# Single mutations in a minibinder against a DUF2283 domain-containing protein

The target is a bacterial DUF2283 domain-containing protein, and the binder is an 89-residue minibinder.

Target sequence: MKSVLLGVRGLDFPGGDGRRVEGTQLFLAYPSEGVIGQESCKVFVQPNSCPSNIQDYIGAEIDVAYNNKGKVIGIEL

Starting binder sequence: MDELEDIIDEINEVFAINMADAEDEIARERRRNSSSSTGELEEIIRRGIERLRSAFDRILSRSSSSRARRIARSYIRQFYRQLSEKIRQ

Predicted complex (target, then binder):
């Protein structure tokens, strides 16, 4: 799904299972039915699904792939 | 893919997102009003706990795992403890 990348935030928290919870939060904007302008959301992307240079694309349109459970599985820049 | 691993991944992700959101709300409230009462900051924590519980309940409705439920409860305690410490600083 095409989205404008508004921002990124690195997350790194102690997990309840003893592992660290690491990843990147993306702030996205996109057209949506019933919204004048754009709708926005935040998505969590696991490290293995997030390009290491994602911050270079702030302000650009990116293509975010989701699975049928709504989890981000890929990003095309 | 292991269904339990997927459930735990979702719980971890929900926790990470909601923790970051609550920290941001607290920081924004402090910038807006440096003399914000503890009650206003505690309300941010309380709302965050409600969002976290709601999201966890949705995820856990797909699982009978006692381990997943234990992890979710631990996250609720961690959320409260860490943010309560943060607003006292």
């Amino acid at each position: 799904m095409k989205s404008v990348l508004l921002g990124v935030r690195g997350l790194d928290f102690p997990g309840g299972d003893g592992r660290r919870v690491e990843g990147t939060q993306l702030f996205l904007a996109y057209p949506s039915e019933g919204v004048i302008g754009q709708e926005s959301c935040k998505v969590f992307v696991q490290p293995n699904s997030c390009p290491s240079n994602i911050q270079d694309y702030i302000g650009a349109e990116i293509d975010v792939a989701y699975n049928n459970k709504g989890k981000v599985i890929g990003i095309e820049l | 893919m292991d269904e339990l691993e997927d459930i735990i991944d979702e719980i971890n992700e929900v926790f990470a997102i909601n923790m970051a959101d609550a920290e941001d709300e607290i920081a924004r409230e402090r910038r807006r009003n440096s003399s914000s009462s503890t009650g206003e900051l505690e309300e941010i924590i309380r709302r965050g706990i409600e969002r976290l519980r709601s999201a966890f309940d949705r995820i856990l409705s797909r699982s009978s795992s006692s381990r997943a439920r234990r992890i979710a409860r631990s996250y609720i305690r961690q959320f409260y403890r860490q943010l309560s410490e943060k607003i006292r600083q």

All structures and effects described here are computed by modelling, and no experiment has confirmed any of them.

## Step 1: S74A

The first mutation, S74A, lies in helix 3 of the binder and swaps a small polar side chain for a small nonpolar one. It is predicted to leave binding about unchanged, so the starting sequence remains the parent sequence. The model cannot place the binder on the target with confidence, either before or after the change. No contact can therefore be assigned to S74 or A74, and the result says little about what this position prefers.

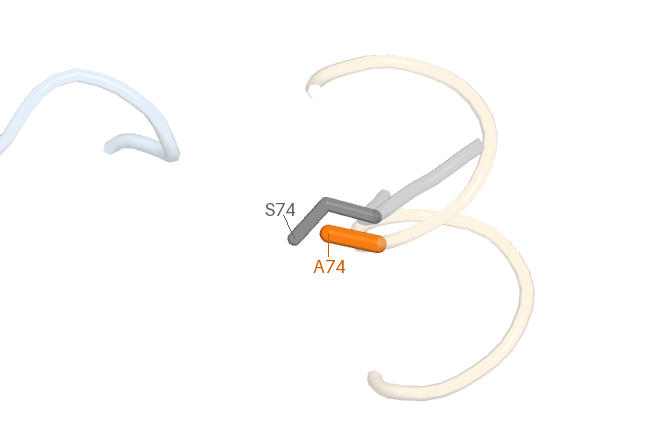
Close-up of S74A, with the old side chain in gray and the new one in orange; no target residue, which would be blue, is close enough to be drawn. The close-ups each come from a single predicted structure, whose polar contacts are dashed; the description keeps to bonds found in a majority of the models.

## Step 2: D21N

D21N, in helix 1 of the binder, removes a negative charge but keeps a polar side chain of similar size. Affinity is expected to stay about the same, and the parent sequence does not change. The binder still has no reliable placement, with aspartate or with asparagine. Whether the charge at position 21 matters to the target cannot be judged from this comparison.

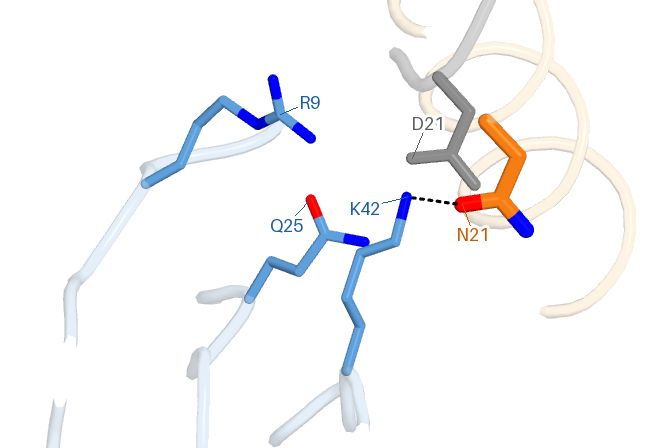
Close-up of D21N with target residues R9, Q25 and K42.

## Step 3: R67G

R67G, in helix 3 of the binder, trades a long, positively charged side chain for no side chain at all. The modelled interaction becomes neither clearly stronger nor clearly weaker, and the parent sequence is kept. Glycine generally makes a helix more flexible, but without a dependable pose there is no telling whether that matters here. The contacts offer no explanation.

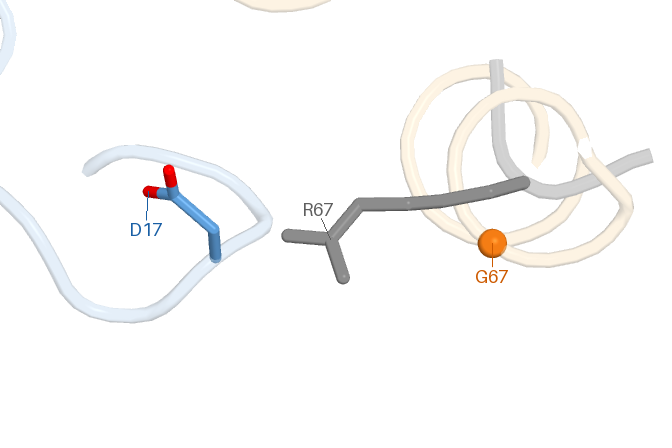
Close-up of R67G with target residue D17.

## Step 4: N12V

N12V, in helix 1 of the binder, replaces a polar side chain with a branched nonpolar one. The mutant is expected to be a far stronger binder, and it becomes the new parent sequence. N12 had no contact that could be read with confidence, whereas V12 now rests against the target's V21. A likely reason is that a nonpolar side chain suits a nonpolar neighbor better than an amide does. The binder's placement can now be read, so the steps that follow can be compared contact by contact.

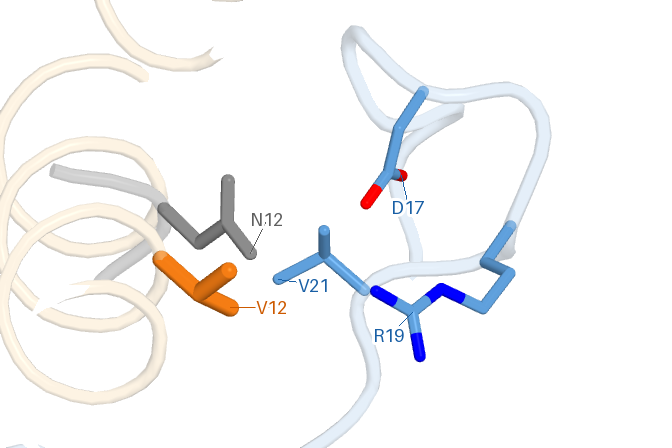
Close-up of N12V with target residues D17, R19 and V21.

## Step 5: D21V

D21V returns to position 21 in helix 1, this time putting a nonpolar side chain in place of the acid. It is predicted to diminish binding, and the parent sequence keeps D21. In the parent, D21 forms a salt bridge with the target's K42; V21 of the binder has no lasting contact with the target. The loss of this charge pairing probably accounts for the weaker prediction, since valine cannot replace it.

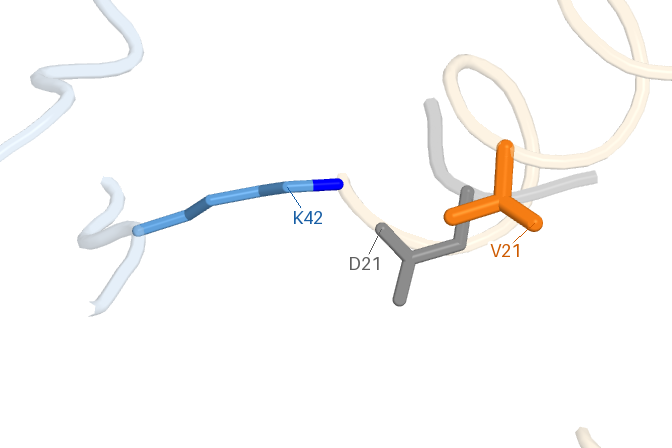
Close-up of D21V with target residue K42.

## Step 6: E10W

E10W, near the start of helix 1, exchanges an acidic side chain for a large aromatic one. The expected affinity hardly moves, and the mutation is not carried forward. E10 pairs with the target's K69 through a salt bridge, while W10 lies against the same lysine without any charge pairing. One contact takes the place of another, which may be why the two versions come out level.

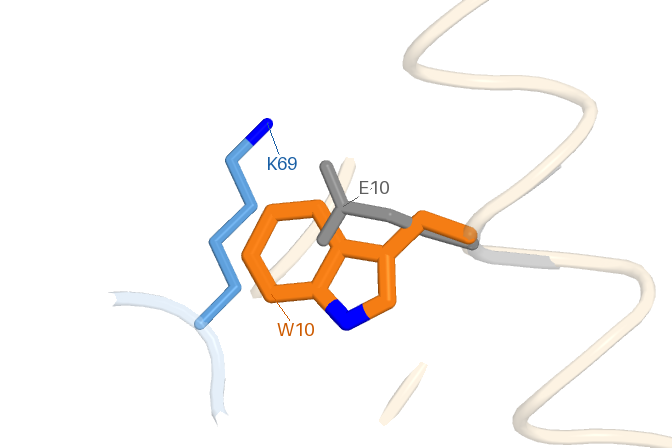
Close-up of E10W with target residue K69.

## Step 7: D9E

D9E, also in helix 1, keeps the negative charge and lengthens the side chain by one carbon. Binding is predicted to be about the same, so D9 stays in the parent sequence. D9 has only a marginal contact with the target's Q46. E9 touches Q46 more fully, forms a hydrogen bond with it and adds a salt bridge with the target's K71. These added contacts would suggest a gain, and the contacts alone do not explain why none is predicted.

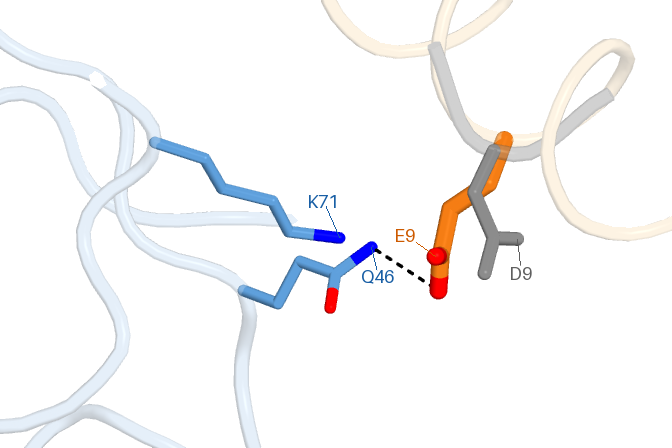
Close-up of D9E with target residues Q46 and K71.

## Step 8: A20E

A20E, in helix 1, turns a small nonpolar side chain into a longer, charged one. The modelled interaction gets much weaker, and the mutation is dropped. A20 sits against the target's L11. E20 still touches L11, and it also contacts the target's R9 and forms a salt bridge with it. Even so, the prediction falls sharply, perhaps because a bulky charged group is poorly suited to a place beside leucine where a small nonpolar one fits.

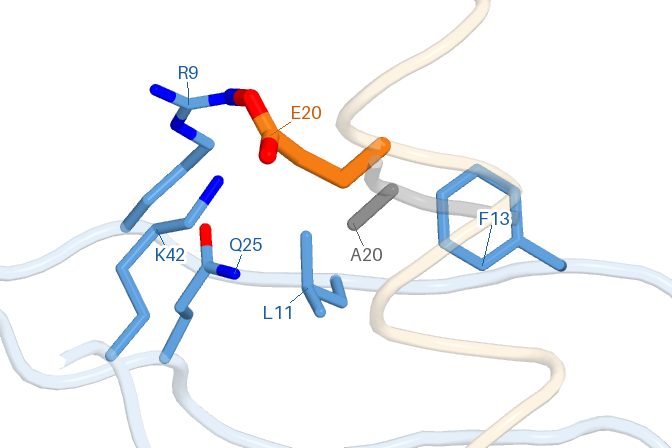
Close-up of A20E with target residues R9, L11, F13, Q25 and K42.

## Step 9: E10A

E10A cuts the acidic side chain at position 10 of helix 1 back to a methyl group. Again the change is expected to make little difference to affinity, and the parent sequence retains E10. The salt bridge with the target's K69 disappears, and A10 has no lasting contact of its own. Meanwhile the binder's D9 picks up a salt bridge with the target's K71. That new charge pair may offset the lost one.

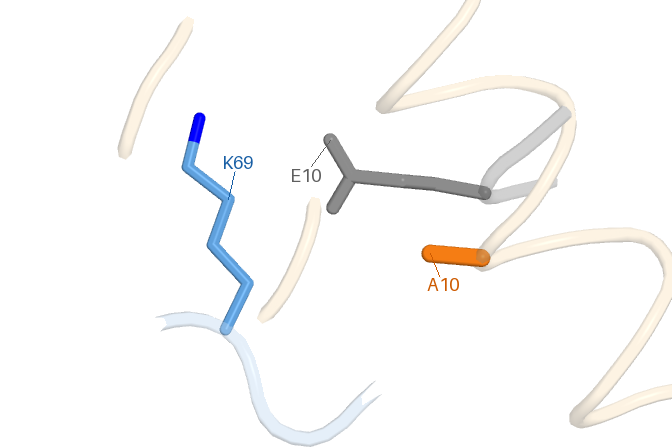
Close-up of E10A with target residue K69.

## Step 10: Y75E

Y75E, in helix 3, replaces a large aromatic side chain with an acidic one. The mutant is expected to be a far weaker binder, and Y75 is kept. The tyrosine lies across the target's G15, G16 and D17 and hydrogen-bonds to D17. The glutamate retains contact with G15 and forms a hydrogen bond to the backbone of G16, but its contacts with D17 are gone. Elsewhere, the binder's R67 comes close to the target's R19, which carries the same charge, and S74 gains a hydrogen bond to the backbone of D17. Losing the broad aromatic surface is a plausible main cause.

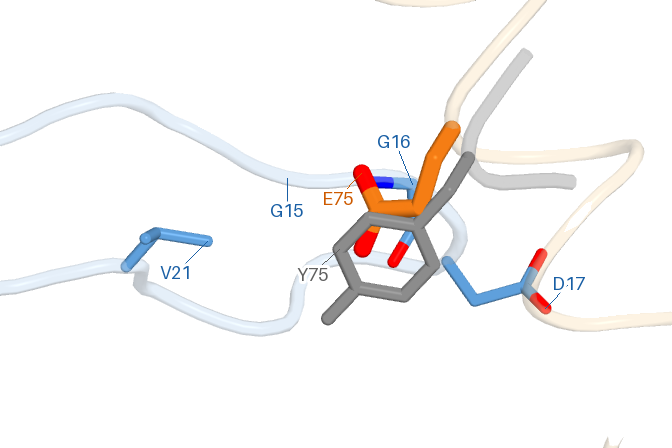
Close-up of Y75E with target residues G15, G16, D17 and V21.

## Step 11: I17M

I17M, in helix 1, replaces a branched nonpolar side chain with a longer, unbranched one. It is predicted to boost binding, and the parent sequence now carries M17 alongside V12. I17 touches only the target's F44. M17 keeps that contact and extends to the target's Q25, K42 and V43, while the salt bridge between the binder's E10 and the target's K69 is lost. The longer nonpolar side chain probably helps by covering more of the target's surface.

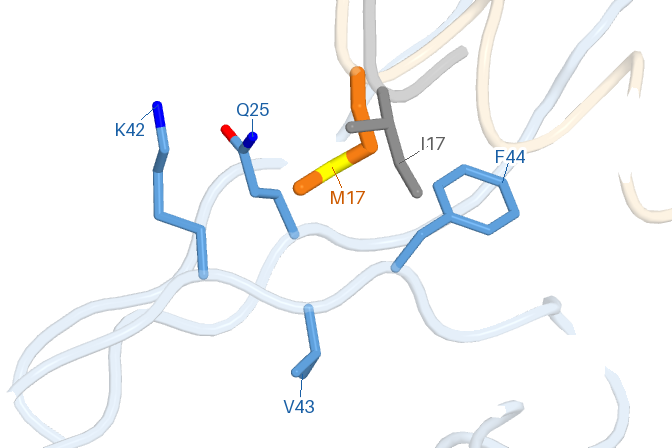
Close-up of I17M with target residues Q25, K42, V43 and F44.

## Step 12: A16P

A16P places a proline within helix 1, one residue before M17. The modelled interaction is about as strong as before, and the parent sequence keeps A16. A16 contacts the target's F44; P16 contacts F44 as well as F13 and V21. The binder's E13 also gains a hydrogen bond to the target's Q46 and contact with its K71. Against this, E13 leaves F44 and the binder's V12 loses its contact with the target's V21. These gains and losses may roughly cancel.

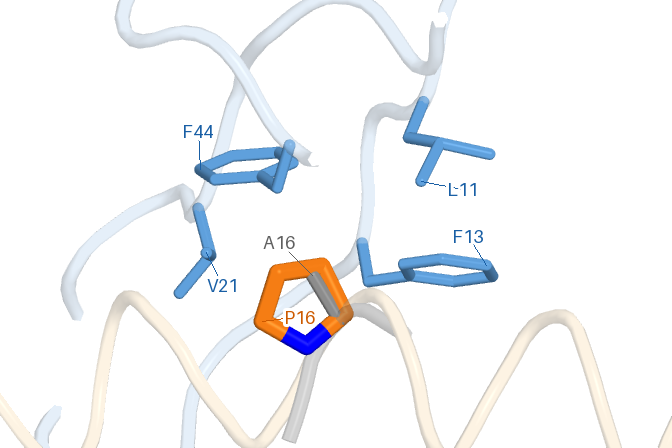
Close-up of A16P with target residues L11, F13, V21 and F44.

## Step 13: D21I

D21I tests another branched nonpolar side chain at position 21 of helix 1. Affinity is expected to be reduced, so D21 remains. As with valine, the salt bridge to the target's K42 is lost and the new side chain finds no lasting contact with the target. The same inference holds: a nonpolar group cannot make up for the missing charge pair.

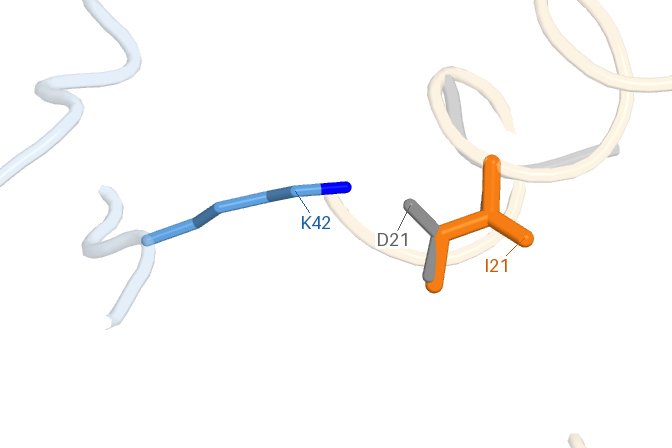
Close-up of D21I with target residue K42.

## Step 14: Q78D

Q78D, in helix 3, replaces a neutral amide with a shorter, negatively charged side chain. The mutant is expected to be a weaker binder and is not carried forward. Q78 lies along the target's P14, G15 and G16, whereas D78 reaches only G16. The binder's Q82 gains a hydrogen bond to the backbone of P14, but this does not rescue the prediction. The shorter side chain's smaller contact area is one likely reason.

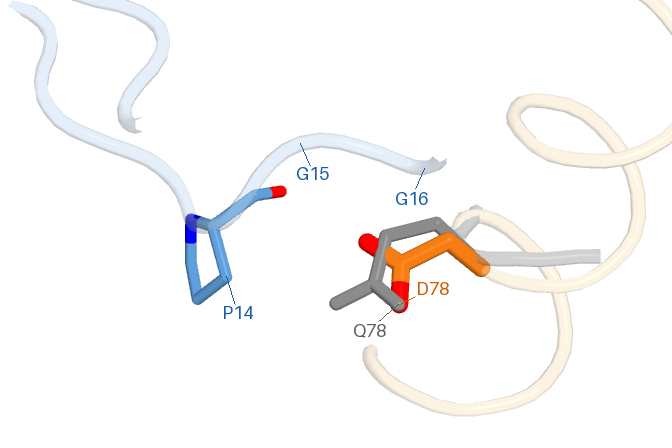
Close-up of Q78D with target residues P14, G15 and G16.

## Step 15: Y75Q

Y75Q revisits position 75 in helix 3, now with a polar side chain that carries no charge. Binding is predicted to be diminished, and Y75 stays. In the current parent the tyrosine contacts the target's G15, G16, D17 and V21 and hydrogen-bonds to D17. Q75 keeps only a hydrogen bond to the backbone of G16, and the binder's S74 loses its own hydrogen bond to that backbone. Because a neutral replacement also falls short, the missing aromatic surface again seems a reasonable explanation.

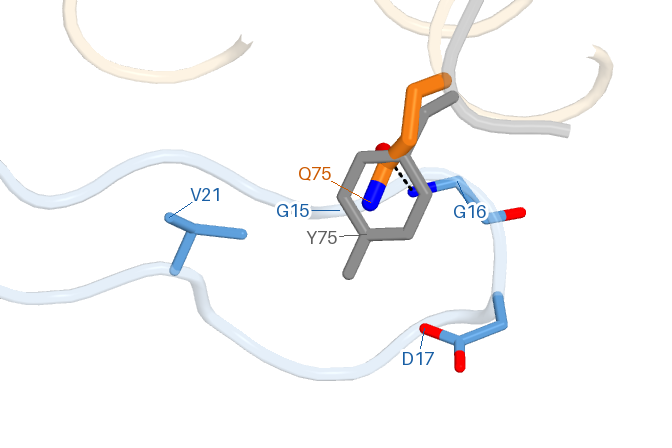
Close-up of Y75Q with target residues G15, G16, D17 and V21.

## Step 16: A16S

A16S adds a single hydroxyl group at position 16 of helix 1. The modelled interaction gets weaker, and the parent sequence retains A16. Both side chains touch the target's F44, but with serine in place the binder's A20 loses its contact with the target's L11. The added polarity may be unwelcome beside a nonpolar aromatic residue.

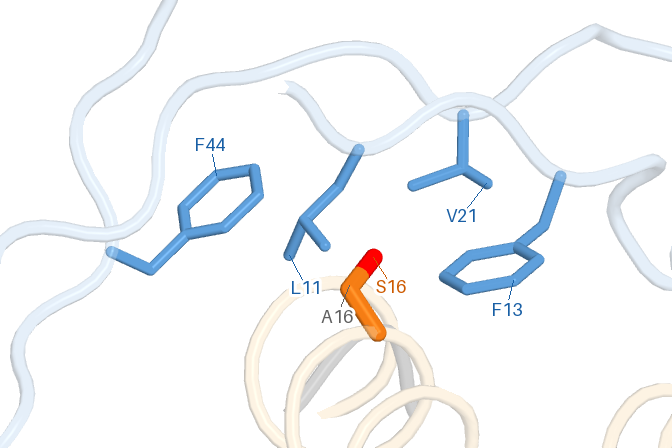
Close-up of A16S with target residues L11, F13, V21 and F44.

## Step 17: S74K

S74K, in helix 3, replaces a small polar side chain with a long, positively charged one. No real change in affinity is expected, and S74 is kept. The serine touches the target's G16 and hydrogen-bonds to its backbone; the lysine still touches G16 but lacks the hydrogen bond. That bond may therefore contribute little to the prediction.

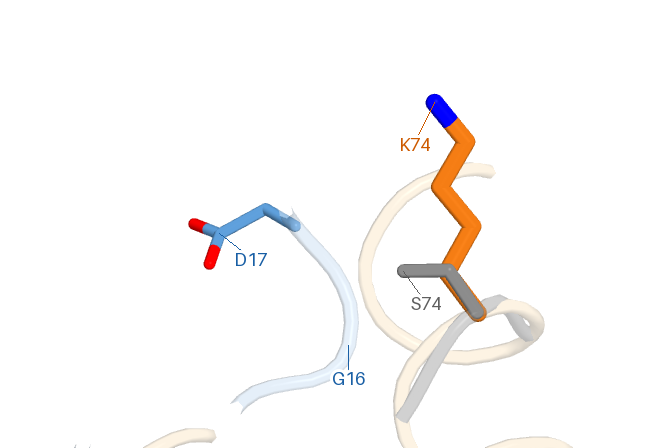
Close-up of S74K with target residues G16 and D17.

## Step 18: A16L

A16L puts a larger nonpolar side chain at position 16 of helix 1. It is expected to enhance affinity, and the mutation joins V12 and M17 in the parent sequence. A16 reaches only the target's F44, while L16 contacts L11, F13, V21, E22 and F44. The binder's Q78 also gains a hydrogen bond to the backbone of G15. In exchange, M17 loses V43, A20 loses L11, and S74 loses its hydrogen bond to the backbone of G16. The wider nonpolar contact made by leucine probably outweighs these losses.

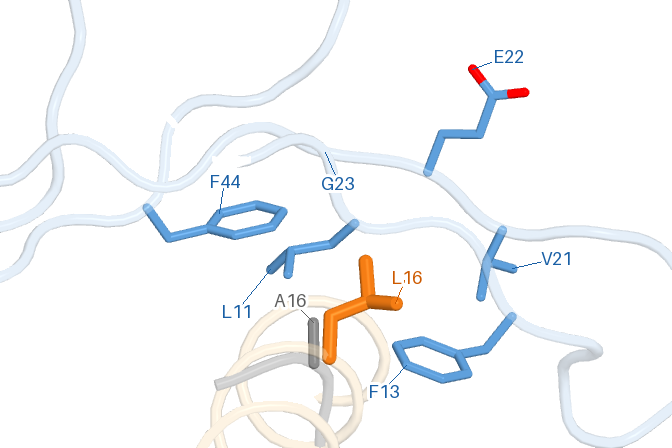
Close-up of A16L with target residues L11, F13, V21, E22, G23 and F44.

## The final design

The best design combines N12V, I17M and A16L. It is expected to be a far stronger binder than the starting sequence, and its modelled interface is now confident.

Final binder sequence: MDELEDIIDEIVEVFLMNMADAEDEIARERRRNSSSSTGELEEIIRRGIERLRSAFDRILSRSSSSRARRIARSYIRQFYRQLSEKIRQ

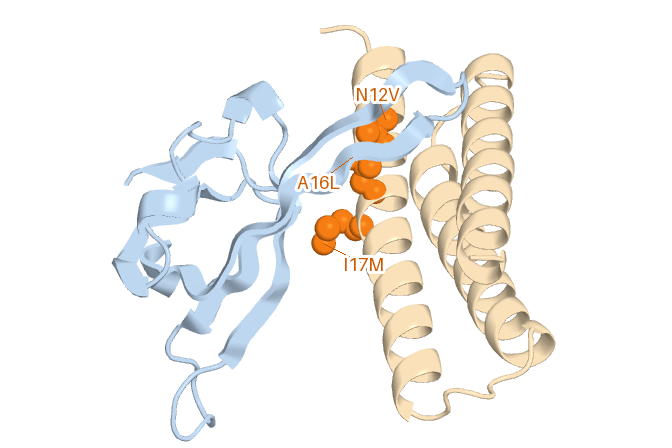
The whole final complex, with the target in pale blue, the binder in pale orange and the side chains that differ from the start as orange spheres.

## What this target wants from a binder

The predictions favor a nonpolar face on helix 1, set against the target's L11, F13, V21 and F44. Position 12 favors valine over asparagine. Position 17 favors methionine over isoleucine. Position 16 does best with leucine; alanine and proline rank about level below it, and serine does worse than alanine. At position 20, small, nonpolar alanine is much preferred to glutamate, the only alternative tried.

Charge helps where it meets a partner. Position 21 calls for an acid facing the target's K42, as both valine and isoleucine weaken the prediction; asparagine was tried only before the pose could be read. A salt bridge is no guarantee, though: the one formed by E20 accompanies a large loss, and changes at positions 9 and 10 make little difference.

On helix 3, position 75 needs tyrosine's aromatic surface against the target's glycine-rich stretch around G15 and G16, since neither glutamate nor glutamine replaces it. Position 78 favors glutamine over the shorter, charged aspartate. Position 74 appears tolerant. F15, M19 and D24 of the binder also touch the target in the final model, but they were never varied, so their importance remains open.